# Editing a minibinder against a bAvd-like protein

Our target was a bacterial bAvd-like domain-containing protein.

Target sequence: MDEEVEVAAGAVLTGFQLALEFQQAVGERELEARMAALRKADFALSRLRLYLRLAHQWRWLNTGQYEHVSGLVAEIGRLLGGWLKQTAK

Starting binder: SDEDEIIAEILILAIKAILSIMDSIADNIPEGDDEAAKFIKKIIKKAKKELKKELKKSIKKSKGKTKAQKKINKELKKLL

All structures and binding outcomes here were computed, and none has been checked by experiment.

## Edits at Ala14, Ala17, Ile18 and Leu51

We began with glutamate in place of the binder's Ala14, valine in place of Ala17, threonine in place of Ile18 and valine in place of Leu51. The result was a much poorer predicted binder, with no reliable pose. Ala14 had nestled against the target's Leu18, Ala19 and Phe22. That greasy spot probably suited a charge badly, though any of these edits could have contributed.

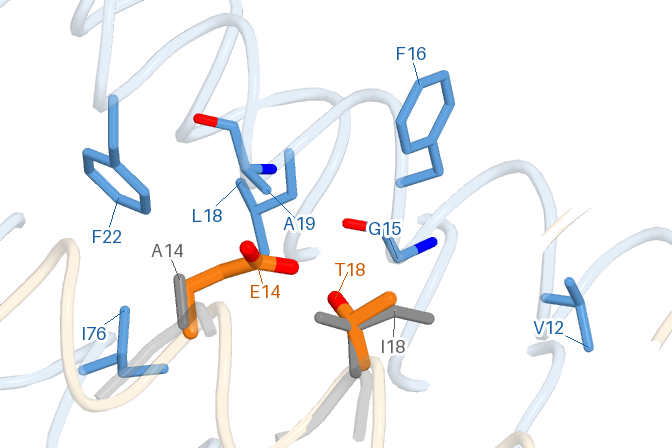
Glutamate at binder position 14 and threonine at 18 near the target's Phe16, Leu18 and Phe22, with old side chains gray, new ones orange and target residues blue. Here and below, any dashes link polar atoms that lie close in one sampled model; only those that persist from model to model count as bonds in the text.

## Edit at Ile40

Leucine in place of Ile40, on the binder's second helix, gave a better predicted binder, and we kept it. Leucine retained the target's Val5, Ala8 and Ala9 and also reached Trp60. Its different branching apparently fitted this nonpolar patch well enough to offset the binder's Ile43 leaving target Val12.

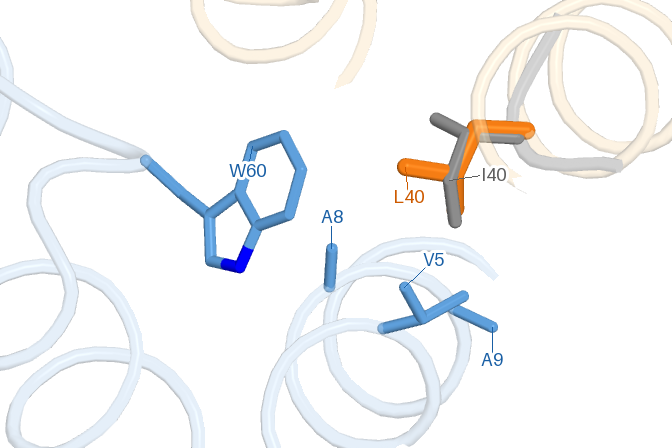
Leucine at binder position 40 with the target's Val5, Ala8, Ala9 and Trp60.

## Edits at Ile25 and Leu51

Next came methionine in place of Ile25 and tryptophan in place of Leu51. This was a much poorer predicted binder than the best design so far. Methionine added the target's Leu61, and tryptophan stayed on its Phe16. But the binder's Ile18 and Ile21 lost target Val12 and Ala11, respectively, suggesting disturbed central packing.

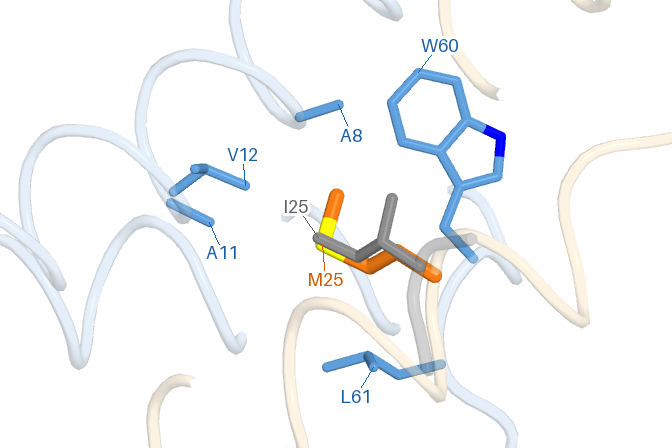
Methionine at binder position 25 with the target's Ala8, Trp60 and Leu61.

## Edits at Ser24 and Asn28

With leucine in place of Ser24 and phenylalanine in place of Asn28, we got a much poorer predicted binder that could not be placed confidently. Ser24 had touched the target's Gln65, while Asn28 had hydrogen-bonded to Gln65 and the Trp60 backbone. Phenylalanine's ring cannot make those bonds, a plausible part of the loss.

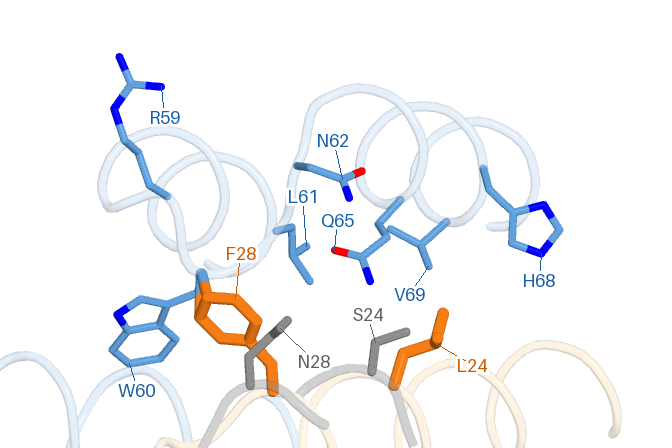
Leucine at binder position 24 and phenylalanine at 28 near the target's Trp60 and Gln65.

## Edits at Ile10 and Ser20

Asparagine in place of Ile10 and threonine in place of Ser20 made a much poorer predicted binder. Threonine settled against the target's Val69, while asparagine kept its Phe22 and Leu79 but lost Leu80. Putting a polar amide among those hydrophobic side chains may have been costly.

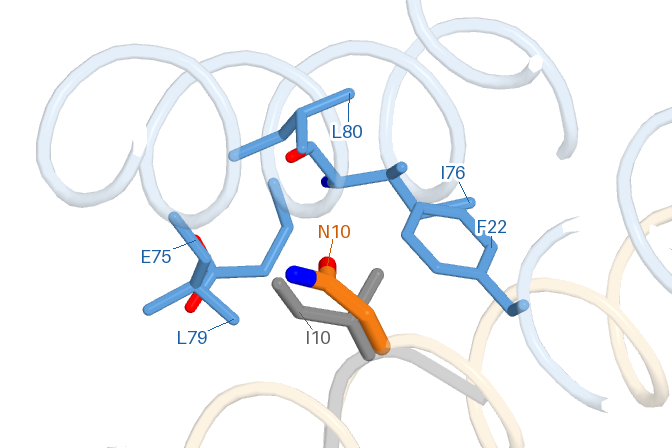
Asparagine at binder position 10 with the target's Phe22, Leu79 and Leu80.

## Edits at Leu11 and Ile21

We then tried glutamine in place of Leu11 and leucine in place of Ile21. The design was a comparable predicted binder, so neither edit was kept at this step. Glutamine preserved contact with the target's Phe22, Gln23 and Val26. Leucine exchanged the target's Val12 and Leu48 for Leu61, seemingly an even hydrophobic trade.

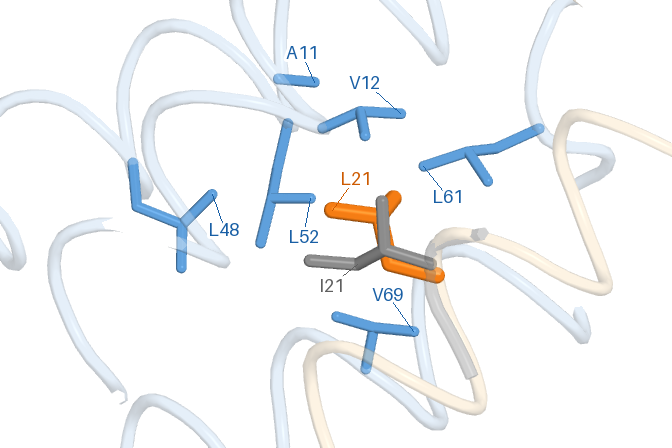
Leucine at binder position 21 among the target's Val12, Leu48, Leu52 and Leu61.

## Edits at Leu11, Ser24, Leu51 and Ser58

This step combined isoleucine in place of Leu11, histidine in place of both Ser24 and Leu51, and leucine in place of Ser58. A much poorer predicted binder emerged, without a dependable pose. Histidine might have crowded the target's Gln65 or suited its Phe16 less well than leucine, but the cause remained unresolved.

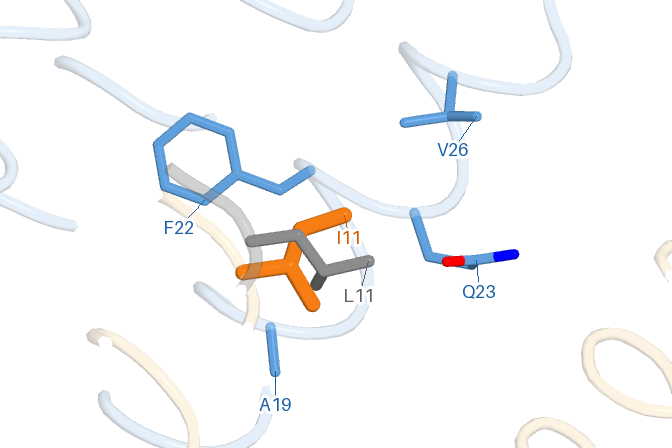
Isoleucine at binder position 11 near the target's Phe22, Gln23 and Val26.

## Edits at Leu13 and Ser58

Valine in place of Leu13, with proline in place of Ser58, yielded neither a better nor a poorer predicted binder, and we moved on without them. Valine held the target's Glu75 and Ile76 and added Leu72. Proline made no lasting contact, but serine had only grazed target Gln23, so there was probably little to lose.

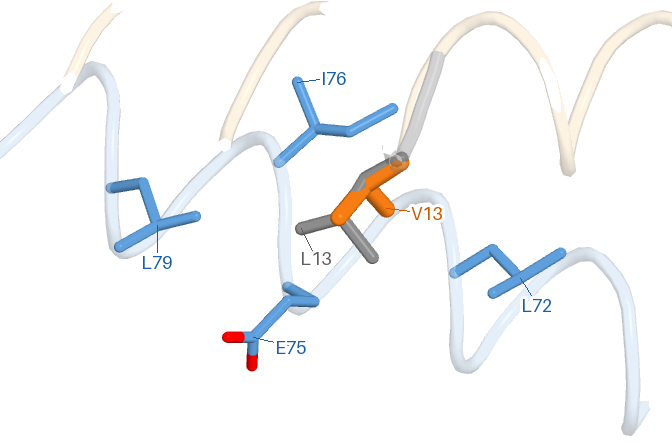
Valine at binder position 13 with the target's Leu72, Glu75 and Ile76.

## Edits at Leu11 and Ala37

Glutamine in place of Leu11 returned, now with histidine in place of Ala37. Together they made a better predicted binder and were carried forward. Glutamine again kept leucine's neighbors, and histidine brushed the target's Val5 and Trp60, where alanine had made no steady contact. Elsewhere, the binder's Glu54 gained a hydrogen bond to target Gln23. Neither edit alone could be credited.

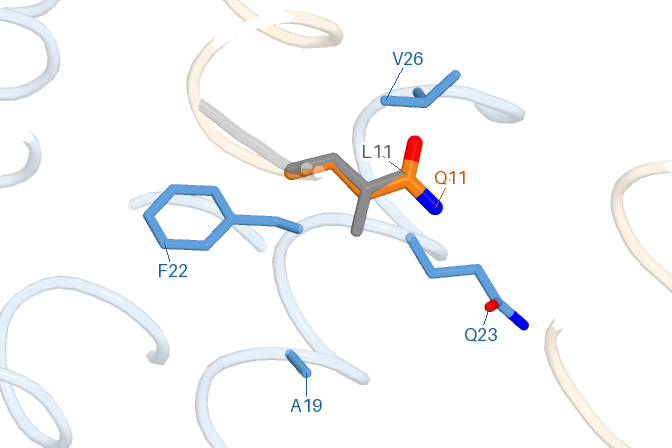
Glutamine at binder position 11 with the target's Phe22, Gln23 and Val26.

## Edits at Asp4, Ala8, Ile25 and Ala47

Here we put glutamate in place of Asp4, serine in place of Ala8, phenylalanine in place of Ile25 and arginine in place of Ala47. This was about as good a predicted binder as the best design so far, which stayed. Phenylalanine spread beyond the target's Ala8 and Trp60 to Ala11, Val12, Ala55 and Leu61, and arginine lay against its Val12 and Phe16. However, glutamate lost aspartate's salt bridges to target Arg29 and Arg34, so gains and losses may have canceled.

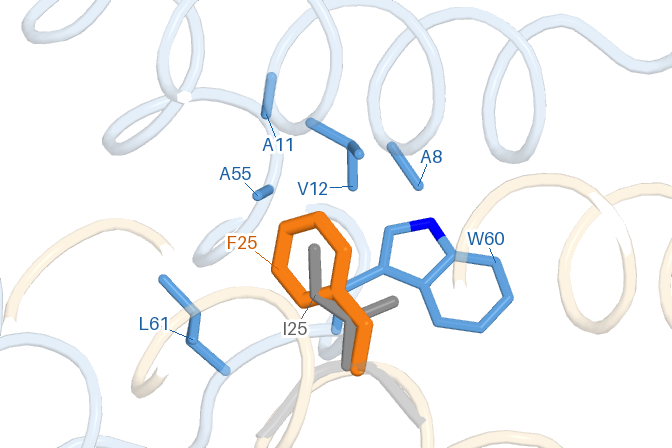
Phenylalanine at binder position 25 with the target's Ala8, Val12, Ala55 and Trp60.

## Edits at Ala17 and Ala36

Lysine in place of Ala17 and serine in place of Ala36 left a much poorer predicted binder with no trustworthy pose. The alanines had rested on the target's Leu72 and Val5, respectively. Serine was the milder change, so a long, charged lysine beside Leu72 was the likelier problem.

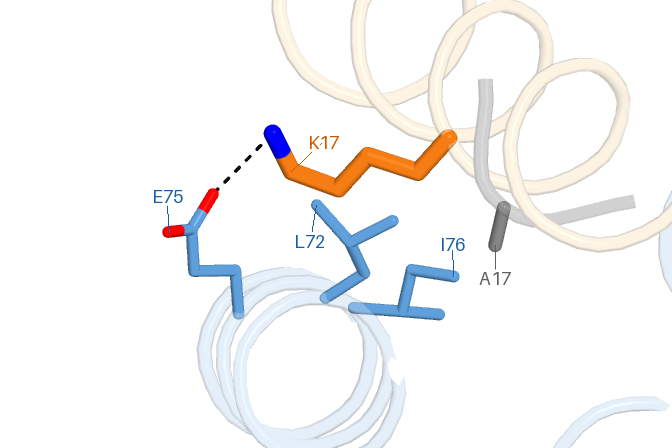
Lysine at binder position 17 near the target's Leu72, Glu75 and Ile76.

## Edits at Ile6, Ile7, Ile25 and Pro30

We next had glutamine in place of Ile6, lysine in place of Ile7, tyrosine in place of Ile25 and valine in place of Pro30. The combination was a much poorer predicted binder. Tyrosine gained a hydrogen bond to the target's Ala8 backbone. But lysine gave up isoleucine's packing on target Ala25 and Val26 and brought positive charge near Arg34, which lost its salt bridge to the binder's Asp4. Repulsion probably contributed.

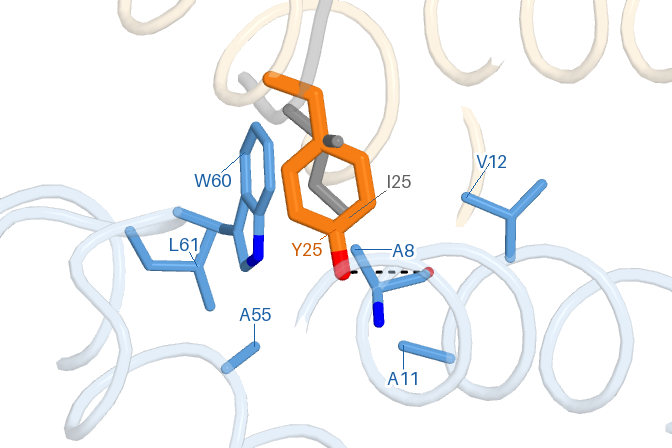
Tyrosine at binder position 25 with the target's Ala8, Val12, Trp60 and Leu61.

## Edit at Ile6

Arginine in place of Ile6, alone, gave an equivalent predicted binder and was set aside. Isoleucine had only skimmed the target's Leu79 and Trp83. Arginine lay against Trp83, and the binder's Glu3 gained a salt bridge to target Arg34, without evident net benefit.

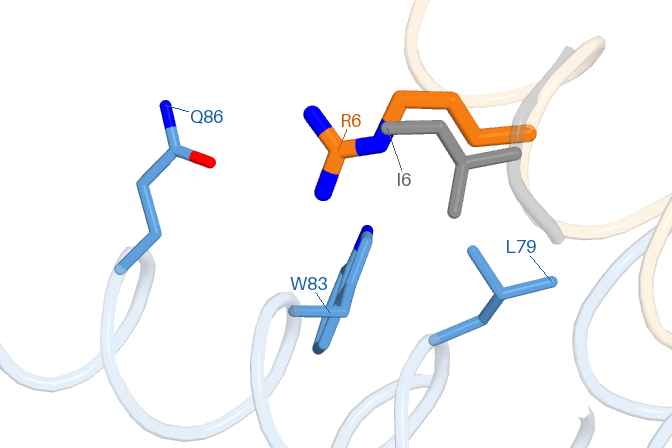
Arginine at binder position 6 near the target's Leu79, Trp83 and Gln86.

## Edits at Leu13, Ile15, Met22 and Ile29

This step brought phenylalanine in place of both Leu13 and Ile29, methionine in place of Ile15 and alanine in place of Met22. It produced a much poorer predicted binder. Phe13 kept leucine's contacts, Met15 leaned on target Ala19, Ala22 swapped target Val12 for Phe16, and Phe29 spread over target Glu4, Val5, Ala8 and Trp60. Meanwhile, the target's Arg34 lost both Asp4 and Ile7 of the binder, perhaps outweighing the added packing.

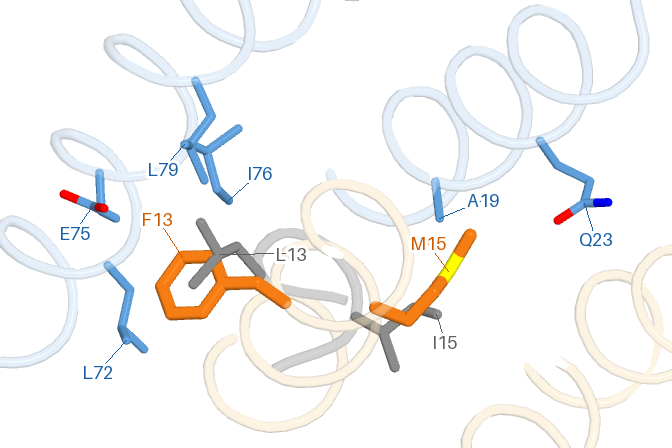
Phenylalanine at binder position 13 and methionine at 15 near the target's Ala19, Glu75 and Ile76.

## Edits at Ile10 and Ala47

With alanine in place of Ile10 and phenylalanine in place of Ala47, we obtained a better predicted binder and kept both. Alanine retained only the target's Phe22, giving up Ile76, Leu79 and Leu80. Phenylalanine covered the target's Val12, Leu13 and Phe16, a hydrophobic patch Ala47 had hardly reached, and may have more than compensated. Evidently position 10 did not require bulk in this setting.

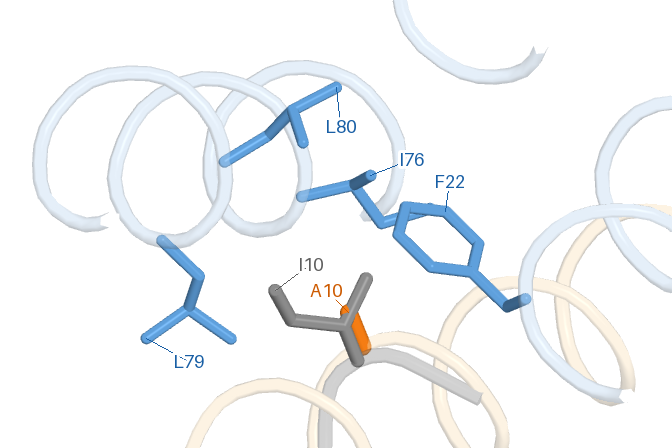
Alanine at binder position 10 near the target's Phe22, Ile76, Leu79 and Leu80.

## Edits at Ser24 and Ser58

Proline in place of Ser24 and tyrosine in place of Ser58 made for a much poorer predicted binder. Tyrosine stayed on the target's Gln23, and proline added its Leu61 to Gln65. But proline lacks the backbone hydrogen a helix uses, and distortion could explain why the binder's Ile18 and Ile21 both left target Val12.

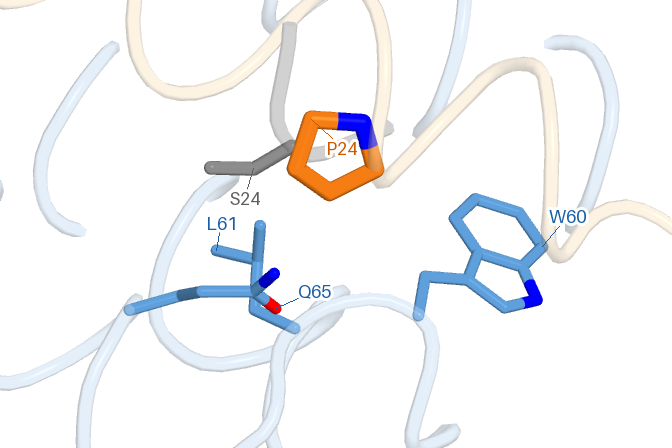
Proline at binder position 24 with the target's Trp60, Leu61 and Gln65.

## Edits at Ile6, Ile18, Ala36 and Glu54

We tried arginine in place of Ile6 again, with alanine in place of Ile18, serine in place of Ala36 and valine in place of Glu54. This was a better predicted binder, and we kept every edit. Arginine lay on the target's Trp83, serine stayed on its Val5, and alanine retained only its Gly15. Valine traded contact with target Leu20 and a hydrogen bond to Gln23 for packing on Phe16 and Gln23, while the binder's Lys61 bonded to the Gln23 backbone. Covering Phe16 may have helped, though no edit's share was isolated.

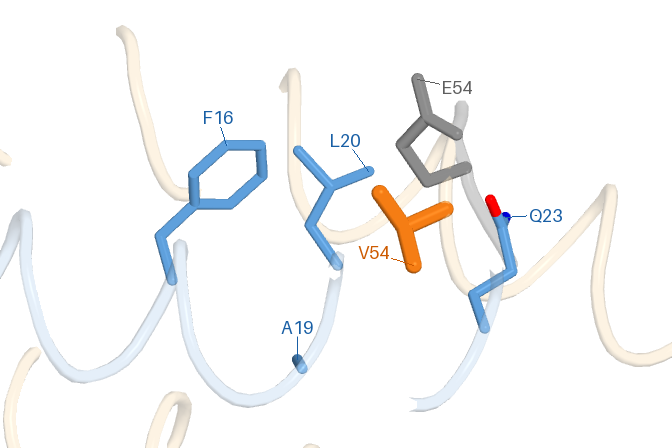
Valine at binder position 54 near the target's Phe16, Leu20 and Gln23.

## What the predictions favor

That last design was the best overall, a far better predicted binder than the start, with a confidently modeled interface.

Final binder: SDEDERIAEAQILAIKAALSIMDSIADNIPEGDDESHKFLKKIIKKFKKELKKVLKKSIKKSKGKTKAQKKINKELKKLL

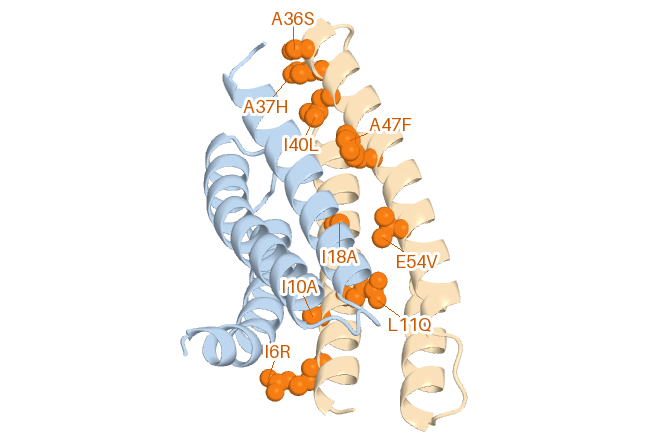
The final complex, with the target pale blue, the binder pale orange and side chains that differ from the start as orange spheres.

For this target, the predictions favor a largely nonpolar first helix. Small residues at binder positions 10, 14, 17 and 18 faced the target's Phe22, Leu18, Leu72 and Gly15, while larger hydrophobic ones at 7, 21 and 25 covered its Val26, Leu52 and Trp60. On the second helix, the clearest single gain was Leu40 reaching target Trp60, and binder Phe47, Leu51 and Val54 gathered around target Phe16.

They also favor polar anchors at either end: binder Glu3 and Asp4 against the target's Arg29 and Arg34, and binder Asn28 bonding to its Gln65 and Trp60 backbone. Although the evidence came from combined edits, they argue against charge at binder positions 14 and 17, a polar amide at 10, positive charge near target Arg34, and bulk or proline at binder position 24. Extra contacts alone did not ensure a better predicted binder.